# Mutations at an antibody Fv interface with RfaH

The Fv covered a surface of strands and loops on the transcriptional activator RfaH from Vibrio scophthalmi, where basic side chains lay beside aromatic and aliphatic ones. All structures and binding changes described here were computed, not measured.

Target sequence: MDEIYSASSDCKRWFLVRCKSKQEQRASLNFSNQMITSYYPTIGVLKTSRGKTTLKQEALFPGYLFVHLDISSNYASKVNNTFGVYGFVNFAGKPQMVIA

Starting design: VH: QVQLQQSDAELVKPGASVKISCKASGYTLIFYEIHWVKQKPEQGLEWIGYILPYFGLIKYNEKFKGKATLTADKSSSTAYMQLNSLTSEDSAVYFCKMQYPDYWGQGTTLTVSS VL: DIVMTQSQKFMSTSLGNRVSVTCKASQNIDSDLAWFQQKPGQSPKTLIYSASDRHSGVPDRFTGSGSGTDFTLTINNVQSEDLAEYFCQQEYNPTDTFGGGTKLEIK

Numbering is sequential along each chain and follows no antibody scheme. Binder residues carry the prefix VH or VL, and unprefixed residues belong to the target. The surface included R18, K20 and K22 along one basic stretch, a loop bearing L60, F61 and P62, and nearby L16, Y64, F66, Y86 and V89. Each trial was compared with its parent, the best design up to that point.

## Trial 1: VH F31R

VH F31R raised predicted affinity. In CDR-H1, the phenylalanine had rested against L60 and F61. Arginine kept those contacts and added a hydrogen bond to the L60 backbone, probably because it combines a long aliphatic stem with a polar tip. This variant became the parent.

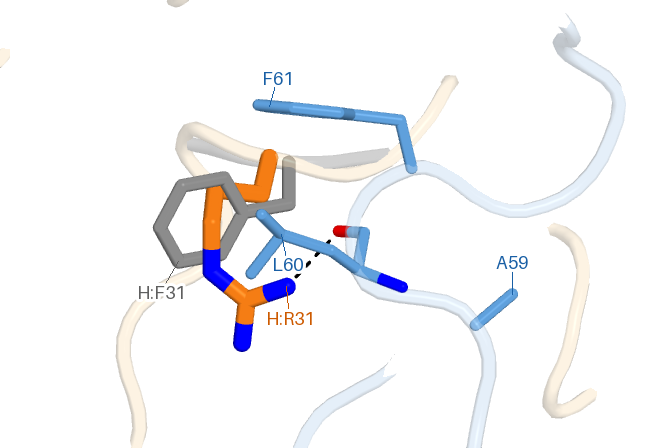
VH F31R is shown with target A59, L60 and F61, with the old side chain gray, the new one orange and target residues blue. Dashes in these pictures mark polar contacts in a single prediction; only those that persist from model to model count as bonds in the text.

## Trial 2: VH L57I

VH L57I left predicted binding to the target about the same. At this CDR-H2 position both isomers touched Y64, V89 and F91, suggesting that the patch tolerated either branching pattern. The parent was retained.

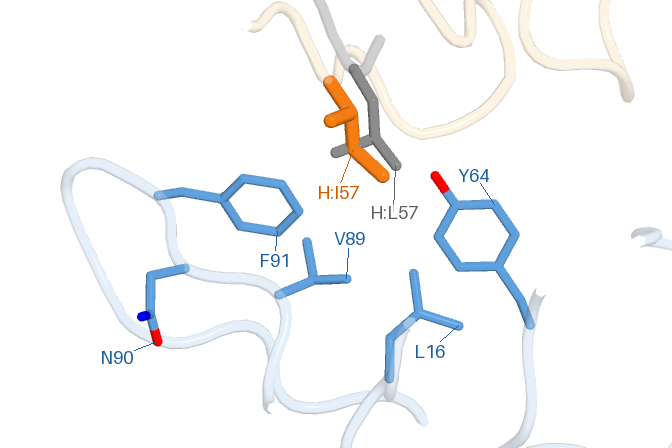
VH L57I is shown with target Y64, V89 and F91.

## Trial 3: VH R31Y/E33A/L57R

For VH R31Y/E33A/L57R, modelled affinity fell sharply, and the complex could not be placed reliably. In the parent, VH R31 bonded to the L60 backbone, while VH E33 in CDR-H1 formed a salt bridge with R18 and a hydrogen bond with Y64. Tyrosine and alanine were unlikely to reproduce these, and VH R57 brought charge to a hydrophobic patch. Any of these could have contributed.

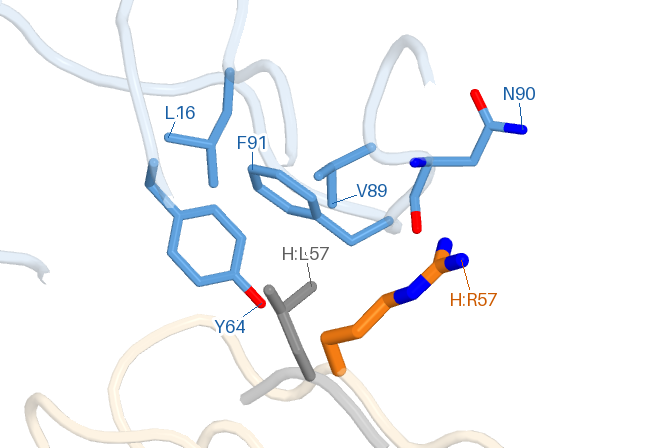
VH L57R, laid onto the parent's pose, is shown with target Y64, V89 and F91.

## Trial 4: VH Y50E

The predicted effect of VH Y50E was to weaken binding. The CDR-H2 tyrosine had lain against R18 and hydrogen-bonded to Y64. Glutamate replaced both interactions with a salt bridge to R18, and VH L57 lost contact with Y64. With VH E33 already paired to R18, another acid here was apparently worth less than the ring and its hydroxyl.

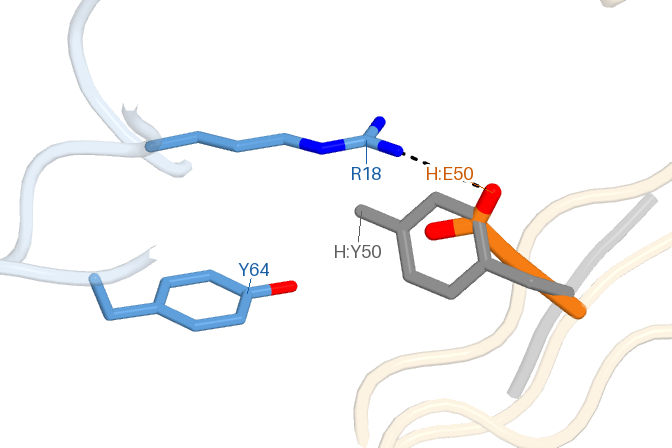
VH Y50E is shown with target R18 and Y64.

## Trial 5: VH L57I/Q99R and VL P94E

With VH L57I/Q99R and VL P94E applied, binding was predicted to improve. VL E94 in CDR-L3 kept the proline's contact with Y86 and added a salt bridge to R18. In CDR-H3, where glutamine had made no lasting contact, VH R99 hydrogen-bonded to the C19 backbone despite lying near the like-charged R18. VH I57 touched V89 and F91 but not Y64.

Because VH L57I had been neutral alone, the gain probably came from one or both charged residues. All three mutations entered the new parent.

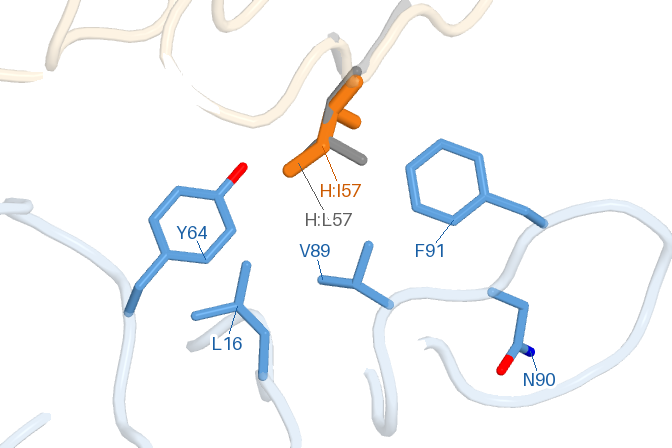
VH L57I is shown with target Y64, V89 and F91.

## Trial 6: VH E33M and VL E91L

VH E33M with VL E91L greatly lowered predicted affinity and left the binding mode uncertain. Methionine could not replace the bonds from VH E33 to R18 and Y64. VL E91 in CDR-L3 had hydrogen-bonded to S21 and, through its backbone, to Y86. Removing acids opposite a basic surface was a plausible cause.

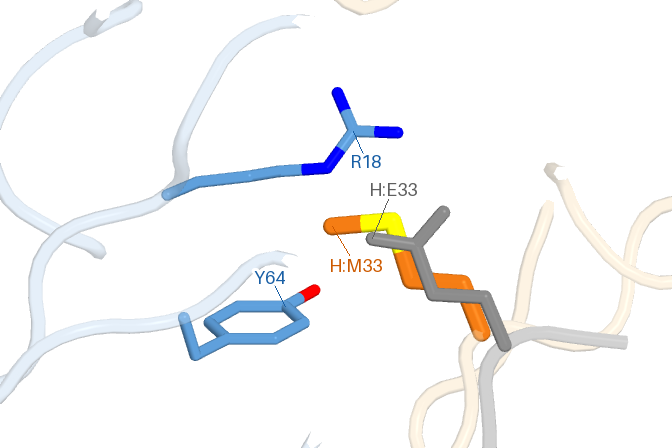
VH E33M, laid onto the parent's pose, is shown with target R18 and Y64.

## Trial 7: VH Y32L/L52R

VH Y32L/L52R weakened modelled binding to the target. Leucine lost the contact that VH Y32 in CDR-H1 had made with P62. In CDR-H2, VH R52 still touched Y64 and bonded to the P62 backbone, but brought positive charge near R18. The Fv shifted: VH R31 left L60 and F61 to pair with E58, and VH I30 took over the hydrophobic contacts. The rearranged interface apparently did not make up for the losses.

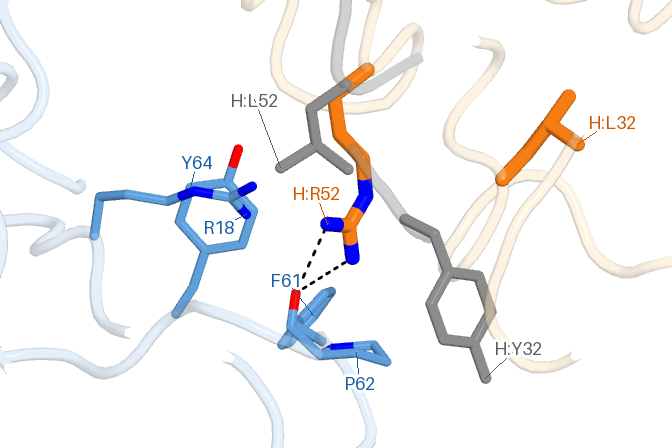
VH Y32L/L52R is shown with target R18, F61, P62 and Y64.

## Trial 8: VH F55V and VL Y49A

For VH F55V with VL Y49A, predicted affinity dropped steeply, and no dependable complex emerged. VH F55 in CDR-H2 had nestled among L16, F61 and F66, while the framework residue VL Y49 had lain against K22. The smaller side chains probably left gaps at these sites, though their effects could not be separated.

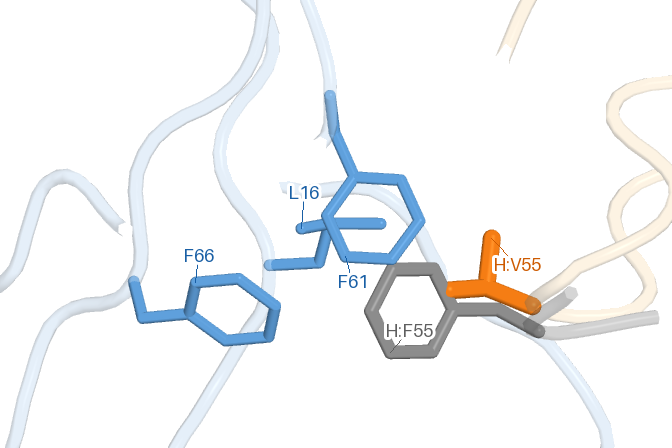
VH F55V is shown with target L16, F61 and F66.

## Trial 9: VH E33Q/Y54N/R99T

The computed effect of VH E33Q/Y54N/R99T was to weaken binding greatly, with no trustworthy geometry. Glutamine preserved the size of VH E33 but lacked the charge that paired with R18. The variant also removed the CDR-H2 ring that touched F61 and the arginine that reached the C19 backbone, so charge loss was only one possible explanation.

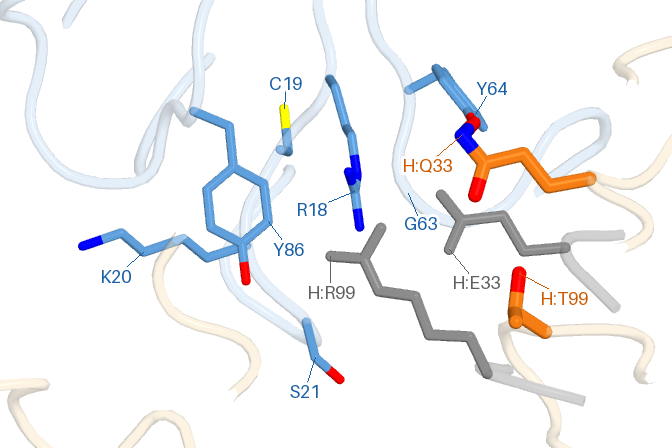
VH E33Q/R99T is shown with target R18, C19 and Y64.

## Trial 10: VH R31F/I57L and VL A51V

With VH R31F/I57L and VL A51V applied, predicted binding was much reduced. VH F31 touched L60 and F61 without the backbone hydrogen bond, and VH L57 regained Y64. VL position 51 in CDR-L2 made no persistent contact as either residue.

Elsewhere, VL D30 gained a salt bridge to K20, but VH Y50 and VL E94 lost their contacts with R18, and VH R99 lost its bond to C19. The result agreed with trial 1 in favoring VH R31, without isolating it.

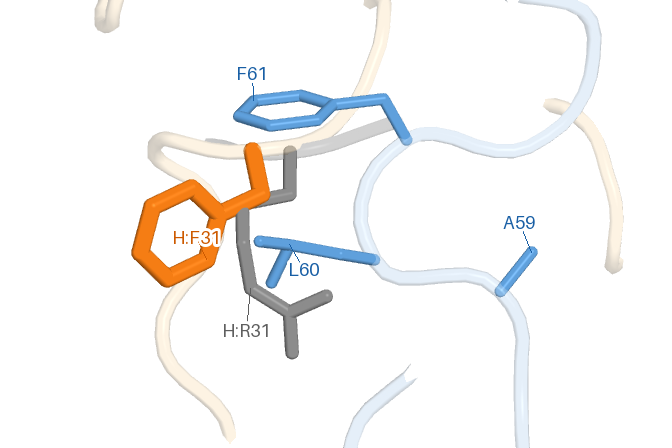
VH R31F is shown with target A59, L60 and F61.

## Trial 11: VH F55L and VL E91L/E94M

VH F55L with VL E91L/E94M lowered predicted affinity. VH L55 reached L16 and F61 but not F66. Both VL positions kept their contacts with Y86, but VL L91 lost the hydrogen bond to S21 and VL M94 lost the salt bridge to R18. New hydrogen bonds from VH R31 to the A59 backbone, VH Y50 to Y64 and VH R99 to S21 apparently did not compensate.

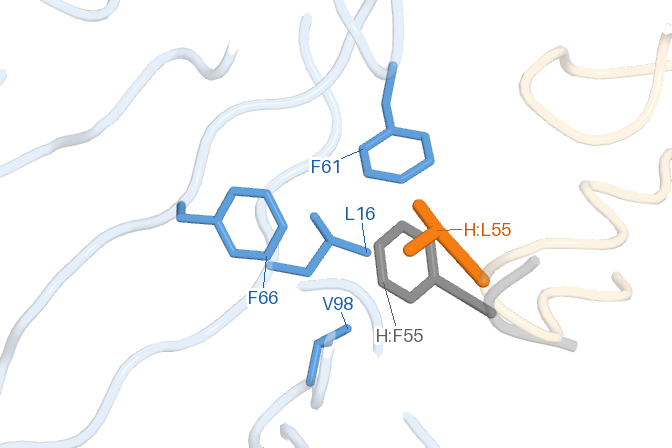
VH F55L is shown with target L16, F61 and F66.

## Trial 12: VH E33M/R99T and VL Y92S

VH E33M/R99T with VL Y92S severely weakened modelled binding, and the interface was poorly defined. VL Y92 in CDR-L3 had only grazed K20 and Y86, whereas the VH residues had bonded to R18, Y64 and C19. Loss of those bonds seemed the likelier cause, consistent with the earlier variants lacking VH E33.

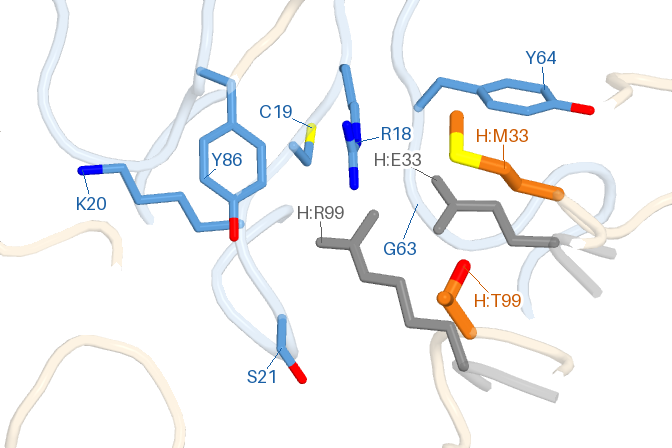
VH E33M/R99T is shown with target R18, C19 and Y64.

## Trial 13: VL E94Y

For VL E94Y, predicted affinity declined. Glutamate had paired with R18 and rested against Y86, while tyrosine only brushed them. This single mutation supported a preference for the acid and suggested that VL E94 had contributed to the gain in trial 5.

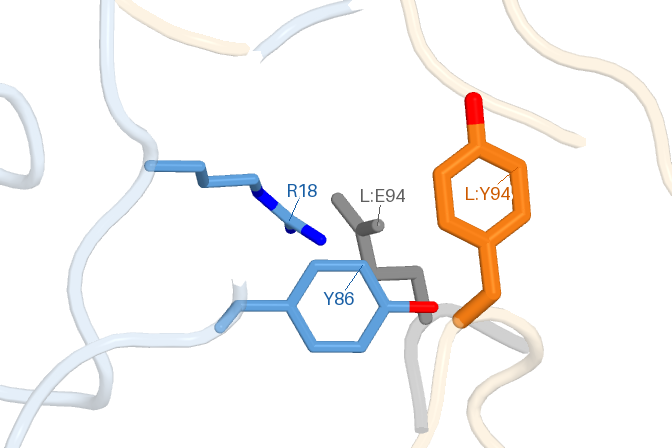
VL E94Y is shown with target R18 and Y86.

## Trial 14: VH Y100R and VL D32E

The predicted effect of VH Y100R with VL D32E was to weaken binding. VH Y100 in CDR-H3 had touched K22, P62 and G63 and bonded to the K22 backbone; arginine instead hydrogen-bonded to S21. In CDR-L1, the longer VL E32 gave up the K20 salt bridge and engaged Y86 and the S21 backbone.

VL D30 and VL D53 gained salt bridges to K20 and K22, and VL Y92 settled against Y86. However, contacts from VH Y50 to R18, VH R99 to C19 and VL E91 to Y86 disappeared. These losses, or the added positive charge near the basic loop, may have outweighed the gains.

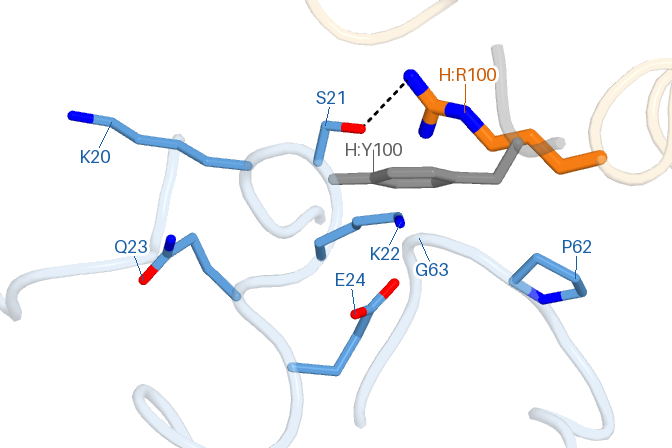
VH Y100R is shown with target S21, K22, P62 and G63.

## Trial 15: VH R31Y

With VH R31Y applied, predicted binding fell markedly. Like phenylalanine, tyrosine touched L60 and F61 but made no hydrogen bond to the L60 backbone. That bond probably contributed to the advantage of arginine, although the contacts alone did not explain so large a loss.

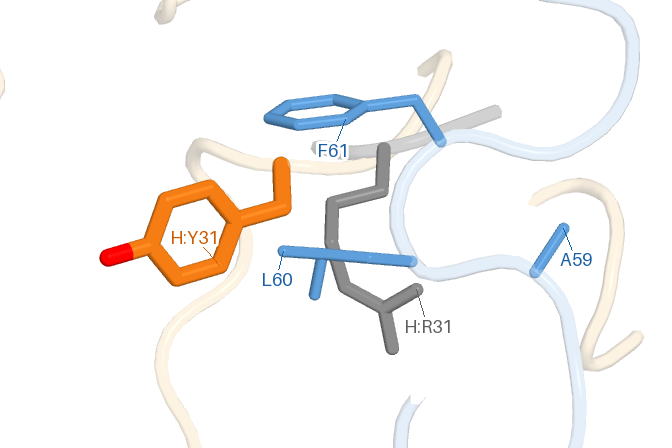
VH R31Y is shown with target A59, L60 and F61.

## Trial 16: VH I57V and VL D32F/E91I

VH I57V with VL D32F/E91I lowered computed affinity. The shorter VH V57 kept V89 but lost F91. VL F32 exchanged the K20 salt bridge for nonpolar contact with K20, Q23 and F83. VL I91 retained the backbone bond to Y86 but lost S21, which VH R99 picked up. Added hydrophobic contact seemed a poor substitute for the acids, though the valine may also have mattered.

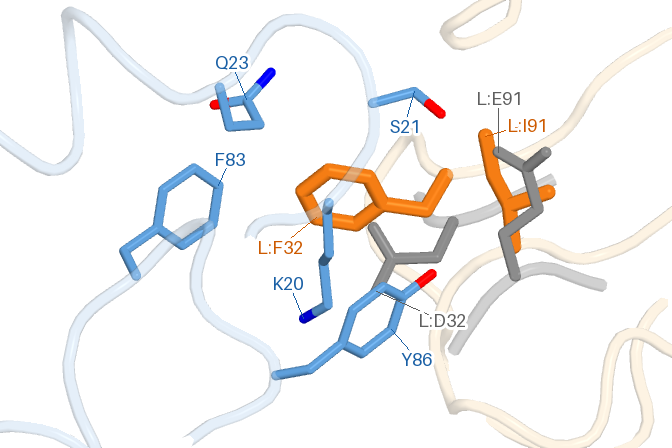
VL D32F/E91I is shown with target K20, S21, Q23, F83 and Y86.

## Trial 17: VH F55V and VL E91Q

VH F55V with VL E91Q strongly weakened predicted binding and gave no credible placement of the Fv. Glutamine removed the charge near S21, and valine was probably too short to span L16, F61 and F66. Variants with a nonpolar residue at VL position 91 had kept a defined complex in trials 11 and 16, whereas neither VH V55 variant did, which pointed toward the valine.

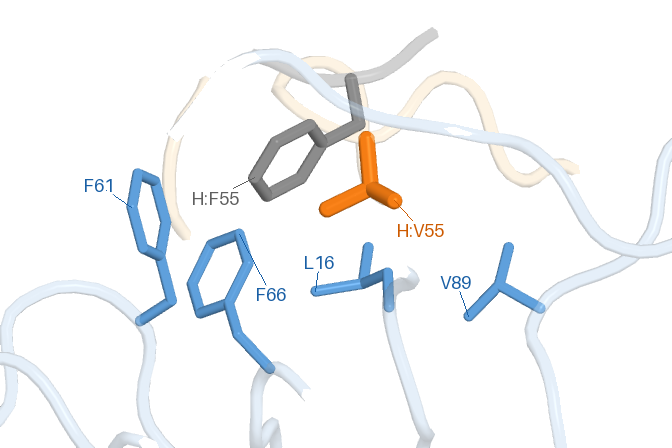
VH F55V, laid onto the parent's pose, is shown with target L16, F61 and F66.

## Trial 18: VH L52M/Y100G

For VH L52M/Y100G, predicted affinity improved. The flexible VH M52 kept Y64 and also reached F61. VH G100 gave up the tyrosine's contacts with P62 and G63 but hydrogen-bonded to K22 through its own backbone, and VH D102 gained a salt bridge to K22. Removing the ring may have allowed that pairing, although neither mutation was tested alone. Both were carried forward.

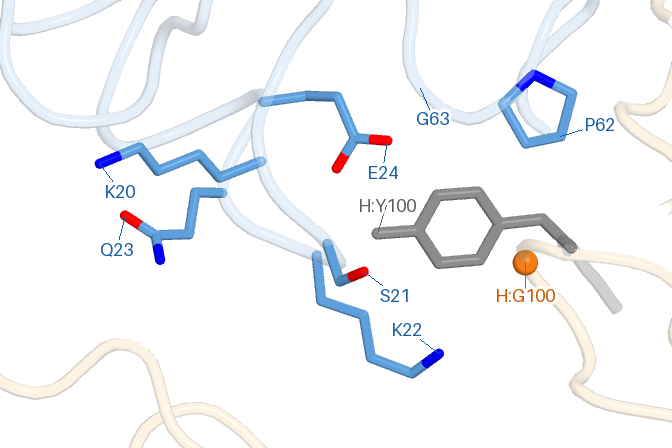
VH Y100G is shown with target K22, P62 and G63.

## Final design and the preferences of the target

The trial 18 variant was the best overall. It carried VH F31R/L52M/L57I/Q99R/Y100G and VL P94E, had a confidently modelled interface, and was predicted to bind far better than the starting design.

Final design: VH: QVQLQQSDAELVKPGASVKISCKASGYTLIRYEIHWVKQKPEQGLEWIGYIMPYFGIIKYNEKFKGKATLTADKSSSTAYMQLNSLTSEDSAVYFCKMRGPDYWGQGTTLTVSS VL: DIVMTQSQKFMSTSLGNRVSVTCKASQNIDSDLAWFQQKPGQSPKTLIYSASDRHSGVPDRFTGSGSGTDFTLTINNVQSEDLAEYFCQQEYNETDTFGGGTKLEIK

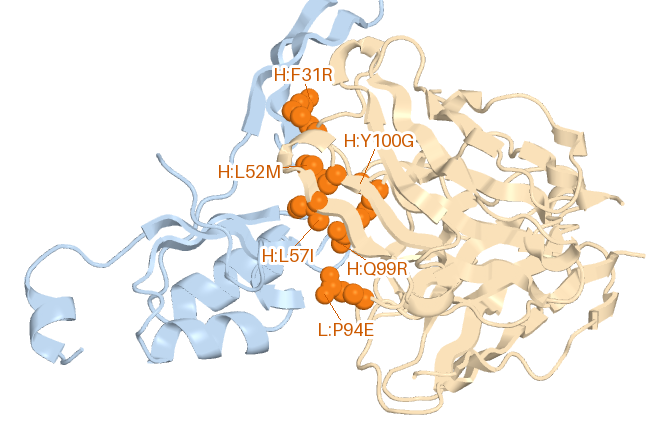
The whole final complex is shown with the target pale blue, the binder pale orange and side chains that differ from the start as orange spheres.

The predictions favored acids facing the basic stretch: VH E33 and VL E94 at R18, VL D32 at K20 and VH D102 at K22, with VL E91 bonding to S21. They also favored arginines that reached the target backbone, VH R31 at L60 and VH R99 at C19. Across the hydrophobic patch, the preferred design placed VH F55 among L16, F61 and F66, VH M52 against F61 and Y64, and VH I57 against V89, where leucine had served about equally well. VH Y32, VH Y54 and VL Y49 supplied rings against P62, F61 and K22, while VH position 100 needed no side chain when paired with VH M52.

The predictions argued against an aromatic residue at VH position 31, tyrosine at VL position 94, and trading VH Y50 for another acid beside R18. On evidence from combined mutations only, they also disfavored replacing VH E33, shrinking VH F55, neutralizing VL D32 or VL E91, and placing arginine at VH position 52 or 100.